# Nanobody swaps against a polyhydroxyalkanoic acid system protein

The target is the polyhydroxyalkanoic acid system protein from Candidatus Accumulibacter.

Target sequence: MPQFAMTLALPEFVRQLQPLLAGWVVTPLADGWQLQQAGRGVEIRCQPLPMLQMGALALARLQVTVAFSGGSAEQHAAFMNDFQRHFRRGGG

Starting nanobody, numbered sequentially along the chain: QVQLQESGGGLVQAGGSLRLSCAASGSSFSSYNYGWYRQAPGKQRELVAHSFSSGRTVYADSVKGRFTISRDNAKNTVYLQMNSLKPEDTAVYYCNAYRITVDGSLDDYWGQGTQVTVSS

Here is the predicted structure of the unmutated complex.
Amino acid sequence: MPQFAMTLALPEFVRQLQPLLAGWVVTPLADGWQLQQAGRGVEIRCQPLPMLQMGALALARLQVTVAFSGGSAEQHAAFMNDFQRHFRRGGG
Amino acid sequence: QVQLQESGGGLVQAGGSLRLSCAASGSSFSSYNYGWYRQAPGKQRELVAHSFSSGRTVYADSVKGRFTISRDNAKNTVYLQMNSLKPEDTAVYYCNAYRITVDGSLDDYWGQGTQVTVSS
């Protein structure tokens, strides 16, 4: 079950996630989304974490988890690649 | 829509205890994730504790073992029990509620805050 600690505020994560949901049947969870297609599902959860202190900066953090039900390993990897690419920004 | 009202703040000596309350009104209490945040003068607001609808909790390292977040579903209220208070706990404490709505967007609400002052 992939987990990510993201340096991103909750409202911004939710806003940026919306395009990734296209093409799925989406059922809301209290802290996430259940995505469904024929024979497979993806559950995404997003929970605030204590801030990351970096010198004078305090950065908002989120724990994001992605859980798969059904689907092939190739489908899981493709989703994770698309997810990570969608949220990767800037140099690096 | 949710309205959040904090109470229970005040002046307390170091080593003392306070219990903050956050009364939620306007929609289903159990469908939200609740948290307590605090902001001291000149500092950014920081997460103190969060209670997720799943039952999971998280705490800032600076308060672990001293603070406990809890819920009373019958009273639509979230609590923050603060024990062994230190002067560095002095801040305005805010209640937060959030959930993901049927259209996949964020409902995110904040209370007005309650002042906690811990004297040495």
């Amino acid at each position: 079950m992939p987990q990510f600690a993201m340096t991103l505020a909750l409202p911004e994560f939710v806003r940026q996630l919306q395009p990734l949901l296209a093409g799925w049947v989406v059922t809301p969870l209290a802290d996430g989304w259940q995505l469904q297609q024929a024979g497979r599902g993806v559950e995404i959860r997003c929970q605030p974490l204590p801030m990351l202190q970096m010198g004078a900066l305090a950065l908002a953090r989120l724990q994001v988890t992605v859980a798969f039900s059904g689907g092939s390993a190739e489908q899981h990897a493709a989703f994770m690649n698309d997810f990570q690419r969608h949220f990767r920004r800037g140099g690096g | 829509q949710v309205q959040l009202q904090e109470s229970g703040g005040g002046l307390v000596q170091a080593g003392g205890s306070l219990r903050l309350s956050c009364a939620a009104s306007g929609s289903s209490f159990s469908s939200y994730n609740y948290g307590w945040y605090r902001q001291a003068p000149g500092k950014q607001r920081e997460l103190v504790a969060h209670s997720f609808s799943s039952g999971r909790t998280v705490y800032a390292d600076s308060v672990k073992g001293r603070f406990t977040i809890s819920r009373d579903n019958a009273k639509n209220t979230v609590y923050l029990q603060m024990n062994s208070l230190k002067p560095e706990d002095t801040a305005v404490y805010y209640c937060n509620a959030y959930r993901i709505t049927v259209d996949g967007s964020l409902d995110d609400y904040w209370g007005q805050g309650t002042q906690v002052t811990v004297s040495s």

All structures and binding changes described here are computational predictions, not experimental observations.

## CDR2 at the Q47–P48 strand, CDR3 at the L10 helix of the target

Round 1 makes the swap F52N in the binder's CDR2, which is predicted to strengthen binding. F52 lies against target Q47 and P48. N52 stays against Q47, gives up P48 and forms a hydrogen bond to target D31. Nearby, binder H50 now touches and hydrogen-bonds to target Q47, and binder N33 settles against target D31, although binder Y98 loses its hydrogen bond to the backbone of target C46. A small polar side chain probably suits these polar surroundings better than a ring and lets its neighbours close in. The F52N design becomes the template, the best design so far and the basis for further swaps.

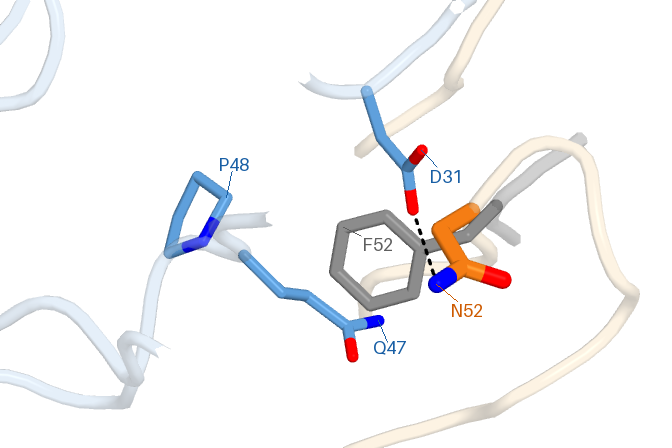
F52N with target D31, Q47 and P48, showing the old side chain in gray, the new one in orange and target residues in blue. The close-ups each come from a single predicted structure, whose polar contacts are dashed; only those that persist from model to model count as bonds in the text.

In round 2, Y98S in CDR3 is predicted to destabilize the complex. The tyrosine spans target L10 and P48, whereas serine makes no lasting contact with the target. New contacts elsewhere, a hydrogen bond from binder S54 to target R45 and binder R99 against target A30, apparently cannot make up for uncovering that nonpolar surface. The template keeps Y98.

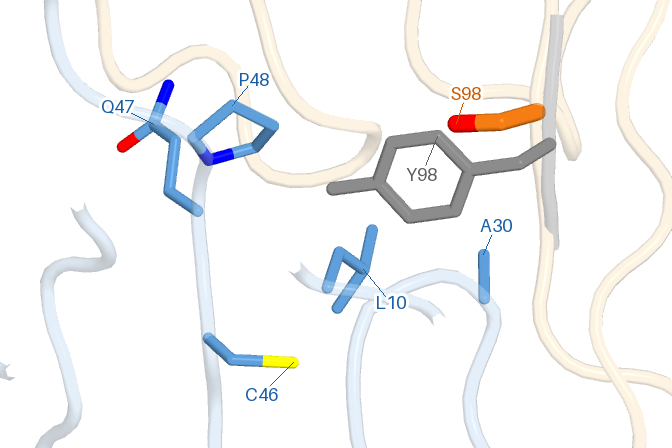
Y98S with target L10, A30, C46, Q47 and P48.

Round 3 tries L106R, also in CDR3, and is predicted to weaken binding greatly. Leucine nestles against target L10, P11 and V14, but arginine reaches only L10. The pose shifts too: binder Y98 leaves target L10, and the binder's framework residues E46 and A60 leave target M51 and P50, while some contacts form around CDR1 and CDR2. A long, charged side chain is likely a poor match for this hydrophobic helix face, and L106 stays.

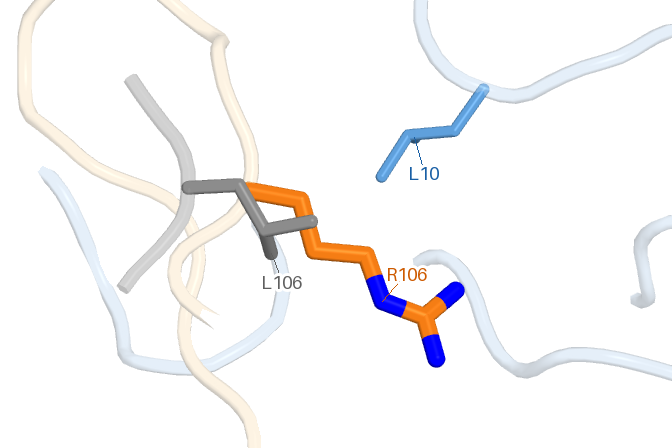
L106R with target L10, the old binder superimposed on the new pose.

## CDR1 and CDR2 along target A30, D31 and Q47

V58Y, the CDR2 swap of round 4, is predicted to destabilize the complex severely. Valine touches target Q47 and L49, while tyrosine keeps only Q47. Target Q47 also loses its contact with binder N52 and its backbone hydrogen bond with binder R56. The ring may be too bulky for CDR2 to lie close along the target strand, and the swap is dropped.

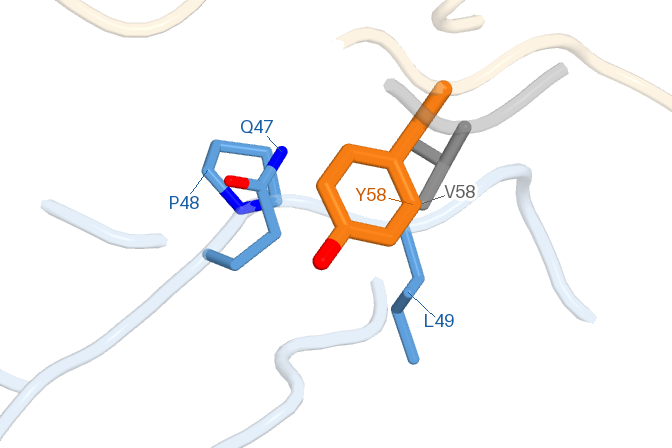
V58Y beside target Q47, P48 and L49.

Round 5 puts S31R into the binder's CDR1, with essentially no change in predicted binding. Serine and arginine both merely graze target A30. The added positive charge finds no partner, even though target D31 is on the same loop. The template is unchanged.

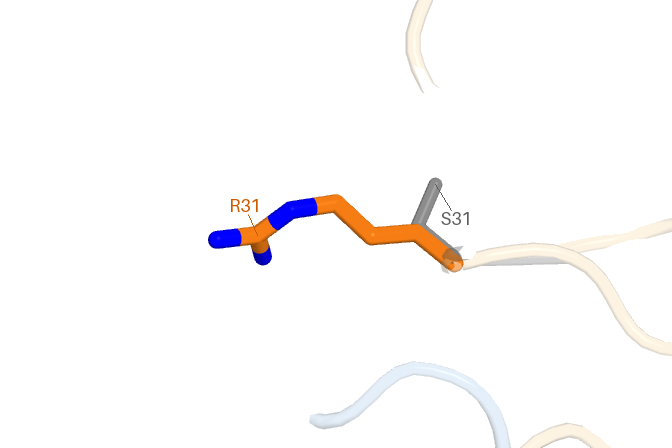
S31R on the binder, with no target residue near enough to draw.

In round 6, N52Y is predicted to weaken binding sharply. Tyrosine rests on target Q47 and P48, as the starting phenylalanine does, and the hydrogen bond to target D31 disappears. So do the contacts of binder H50 with target Q47 and of binder N33 with target D31. This reversal of round 1 supports the idea that a ring here keeps its neighbours from the target. N52 stays.

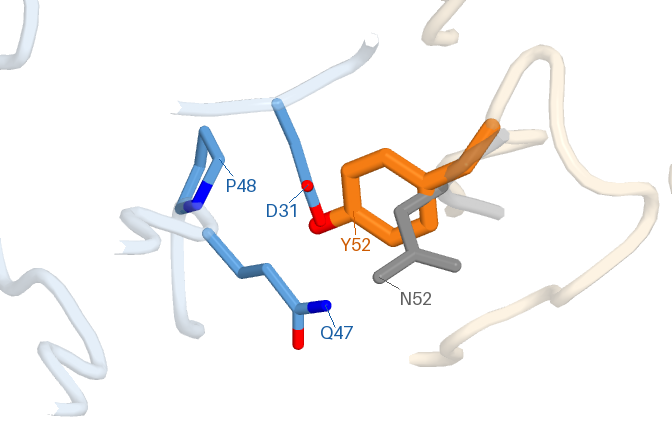
N52Y among target D31, Q47 and P48.

N52S, in round 7, is predicted to leave the complex about as stable as before. Serine hardly reaches target D31 or Q47, the partners of N52, but binder S54 picks up a hydrogen bond to D31. CDR3 gains contact with target A30, while binder G104 loses its backbone hydrogen bonds to target Q18 and W33. These changes may offset one another, which suggests that being small and neutral matters more at position 52 than the particular bond asparagine makes. With no gain, the template retains N52.

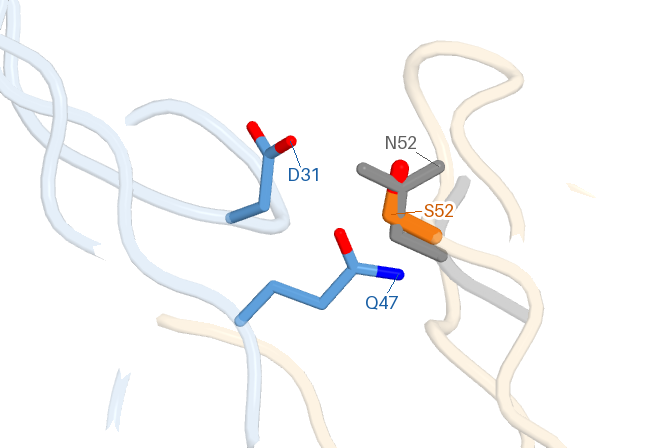
N52S with target D31 and Q47.

## CDR3 at the target helix, CDR1 at the target A30–D31 loop

Round 8 tests L106A, which is predicted to weaken binding. Where leucine covers target L10, P11 and V14, alanine only brushes V14. Binder Y98 regains its hydrogen bond to the backbone of target C46, but binder E46 loses target M51. Taken with round 3, this suggests that the helix needs a sizeable hydrophobic partner, and that shrinking it costs less than replacing it with arginine. L106 is kept.

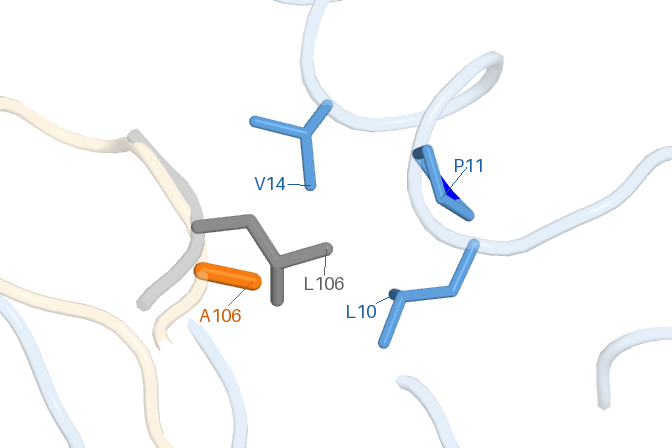
L106A facing target L10, P11 and V14.

In round 9, the CDR1 swap N33D is predicted to destabilize the complex greatly. Binder N33 hydrogen-bonds to the backbone of target A30 and lies against target D31. The aspartate variant cannot be placed reliably on the target, so there are no new contacts to interpret. Plausibly, losing the amide's hydrogen-bond donor and adding a negative charge beside D31 both hurt. The swap is discarded.

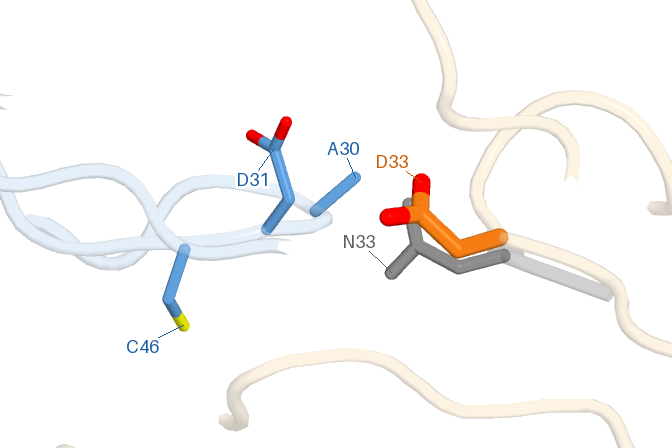
N33D with target A30, D31 and C46.

N33E follows in round 10 and is predicted to weaken binding, though less than N33D. Glutamate touches target A30 and D31, but it lacks the hydrogen bond to the A30 backbone and brings its charge close to that of D31. Binder N52 also loses its hydrogen bond to D31. The results for both acids are consistent with repulsion by this target loop, and N33 remains.

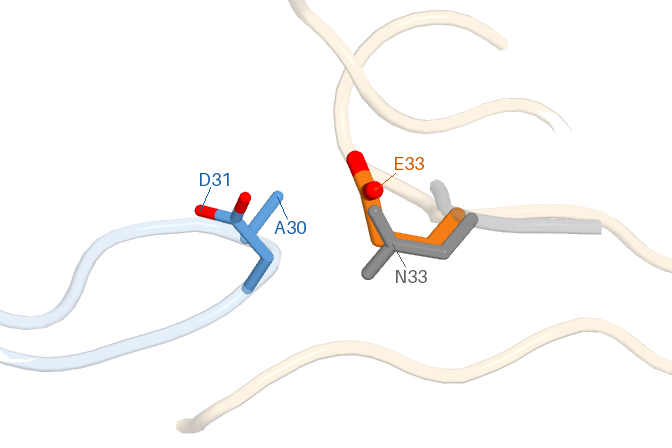
N33E next to target A30 and D31.

## CDR2 positions 51 to 57 and the tip of CDR3

Round 11 brings S53T, and predicted binding holds steady. Serine sits at the fringe of target A30 and D31. Threonine makes fuller contact with A30, as does binder I100, but this extra packing seems too marginal to matter. The swap is not carried forward.

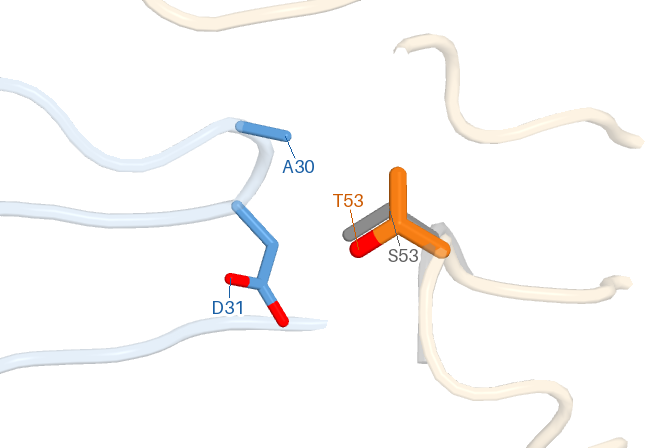
S53T with target A30 and D31.

S51R, in round 12, is predicted neither to stabilize nor to destabilize the complex appreciably. Either residue only skims target Q47, so the side chain probably contributes little to the interface. The hydrogen bond from binder Y98 to the backbone of target C46 reappears without evident benefit, and the template keeps S51.

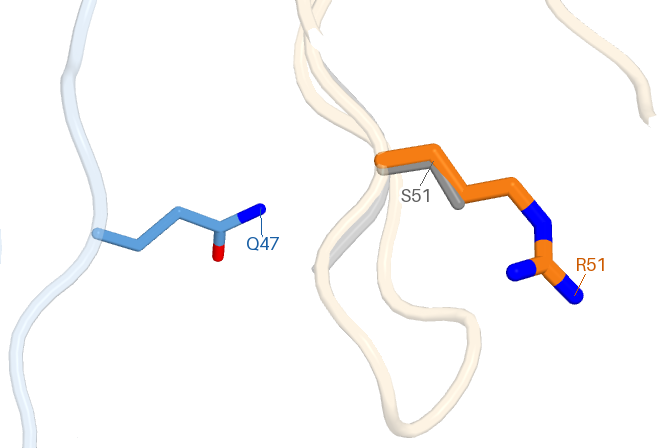
S51R near target Q47.

In round 13, S53A makes no real difference to predicted binding. Serine's faint contact with target A30 and D31 becomes a faint contact with A30 alone. Since serine, threonine and alanine fare alike, the hydroxyl at binder position 53 appears dispensable. The template stays as it is.

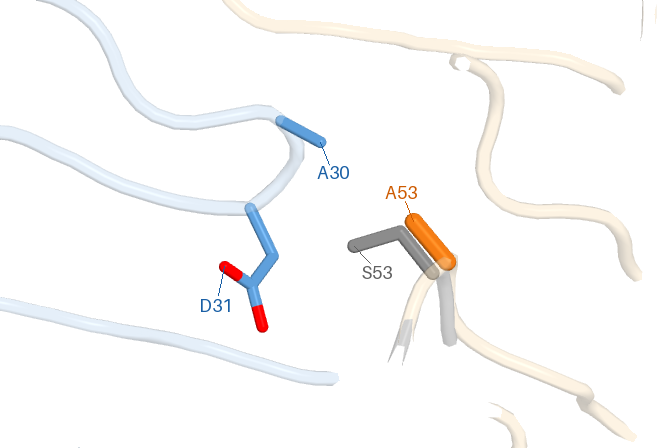
S53A beside target A30 and D31.

Round 14 introduces N52D, which is predicted to weaken binding by a wide margin. Asparagine's hydrogen bond to target D31 gives way to a close approach of like charges. Target Q47 also loses its contact with binder position 52 and its backbone hydrogen bond with binder R56. Aspartate is nearly the same size as asparagine, so charge is the likely cause, echoing the acids at binder position 33. The swap is rejected.

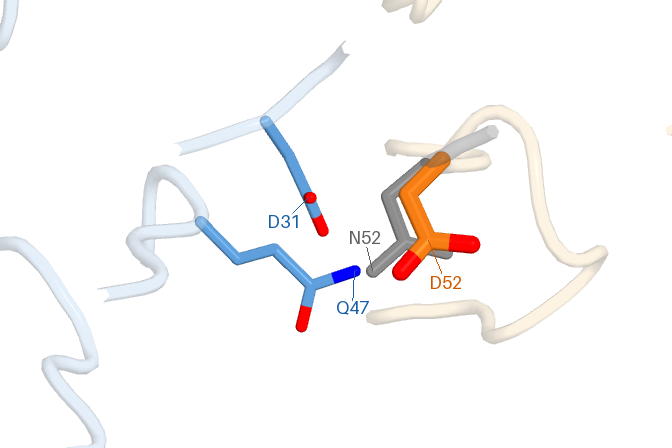
N52D with target D31 and Q47.

N52K, the swap in round 15, is predicted to destabilize the complex. Lysine lies against target D31 and Q47 and forms a salt bridge with D31 in place of asparagine's hydrogen bond, but binder N33 loses its contact with D31. That contact is also missing with phenylalanine or tyrosine at position 52, so crowding may outweigh the favorable charge pair. N52 again stays.

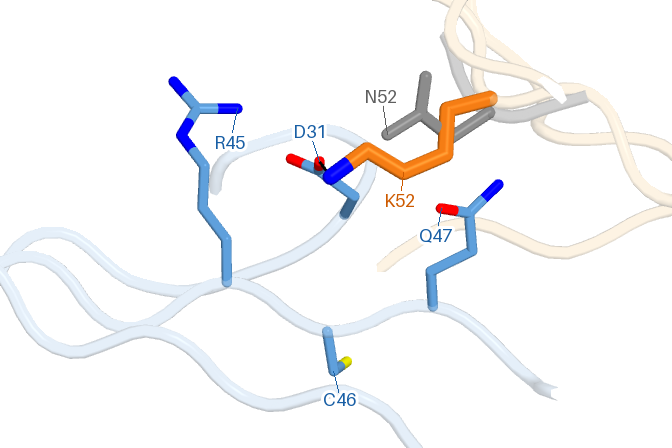
N52K with target D31, R45, C46 and Q47.

Round 16 tries T57V and leaves the predicted stability of the complex about level. The two similarly shaped side chains each make only glancing contact with target Q47, and nothing else at the interface changes. The threonine hydroxyl seems to add little there. The template keeps T57.

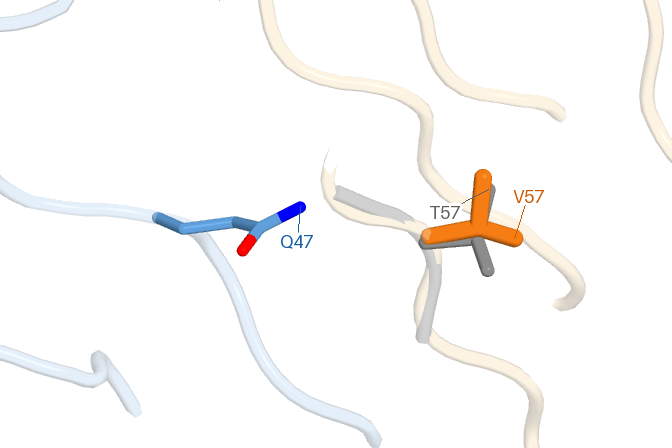
T57V near target Q47.

In round 17, V102G in CDR3 is predicted to strengthen binding. Valine rests on target P28, which glycine scarcely reaches, and binder I100 loses its contact with target D31. These losses do not explain the gain. Glycine may let the tip of the loop turn with less strain, but that is conjecture. V102G joins F52N in the template.

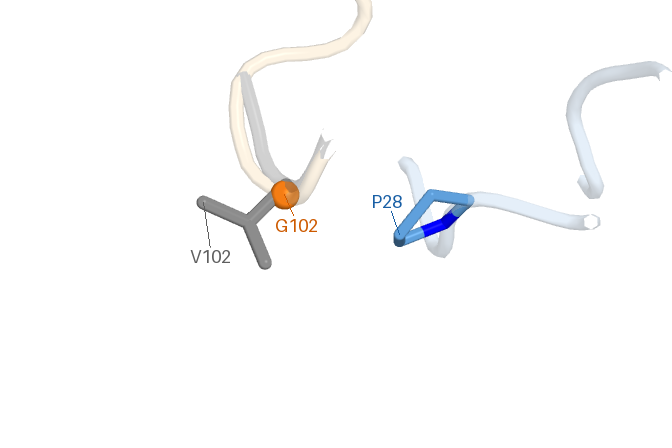
V102G beside target P28.

## The interface as a whole

The best design overall is F52N/V102G. Together, these swaps are predicted to strengthen binding greatly over the starting nanobody, with moderate confidence in the modelled interface.

Final sequence: QVQLQESGGGLVQAGGSLRLSCAASGSSFSSYNYGWYRQAPGKQRELVAHSNSSGRTVYADSVKGRFTISRDNAKNTVYLQMNSLKPEDTAVYYCNAYRITGDGSLDDYWGQGTQVTVSS

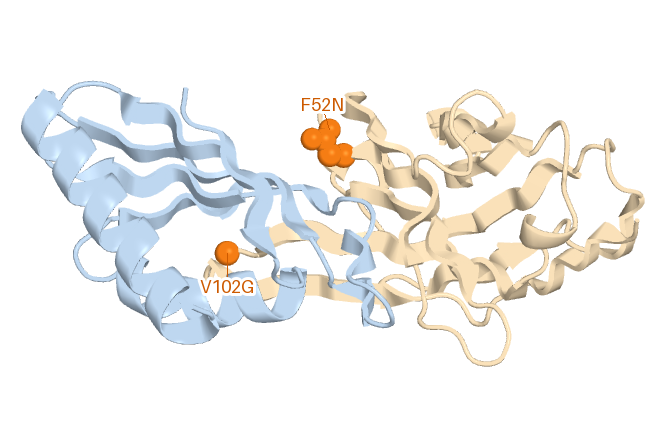
The whole final complex, with the target in pale blue, the binder in pale orange and the side chains that differ from the start as orange spheres.

On the target's nonpolar surface, the predictions favor substantial hydrophobic side chains from CDR3. Binder L106 covers target L10, P11 and V14, and binder Y98 links target L10 and P48. Binder I100 lies against target P28, G32 and W33 and pairs with the backbone of target A30, while the backbone of binder G104 bonds to target Q18 and W33. Neither I100 nor G104 is tested by a swap. Between them, glycine is favored over valine at position 102.

Around target A30, D31 and Q47, the predictions favor compact, neutral, polar residues: asparagine at binder position 33, and asparagine or serine at 52, with room for binder H50 and R56 to hydrogen-bond to Q47. Further along, valine suits binder position 58 beside target L49 and P50. The binder's framework adds untested contacts, with E46, L47 and A60 along target P48 to M51, and Q44 at the backbone of target A58.

The predictions argue against acids at binder positions 33 and 52, rings or lysine at 52, tyrosine at 58, arginine at 106, and small residues at 98 or 106. Binder positions 31, 51, 53 and 57 lie at the rim, where the swaps tried are tolerated but bring no predicted gain.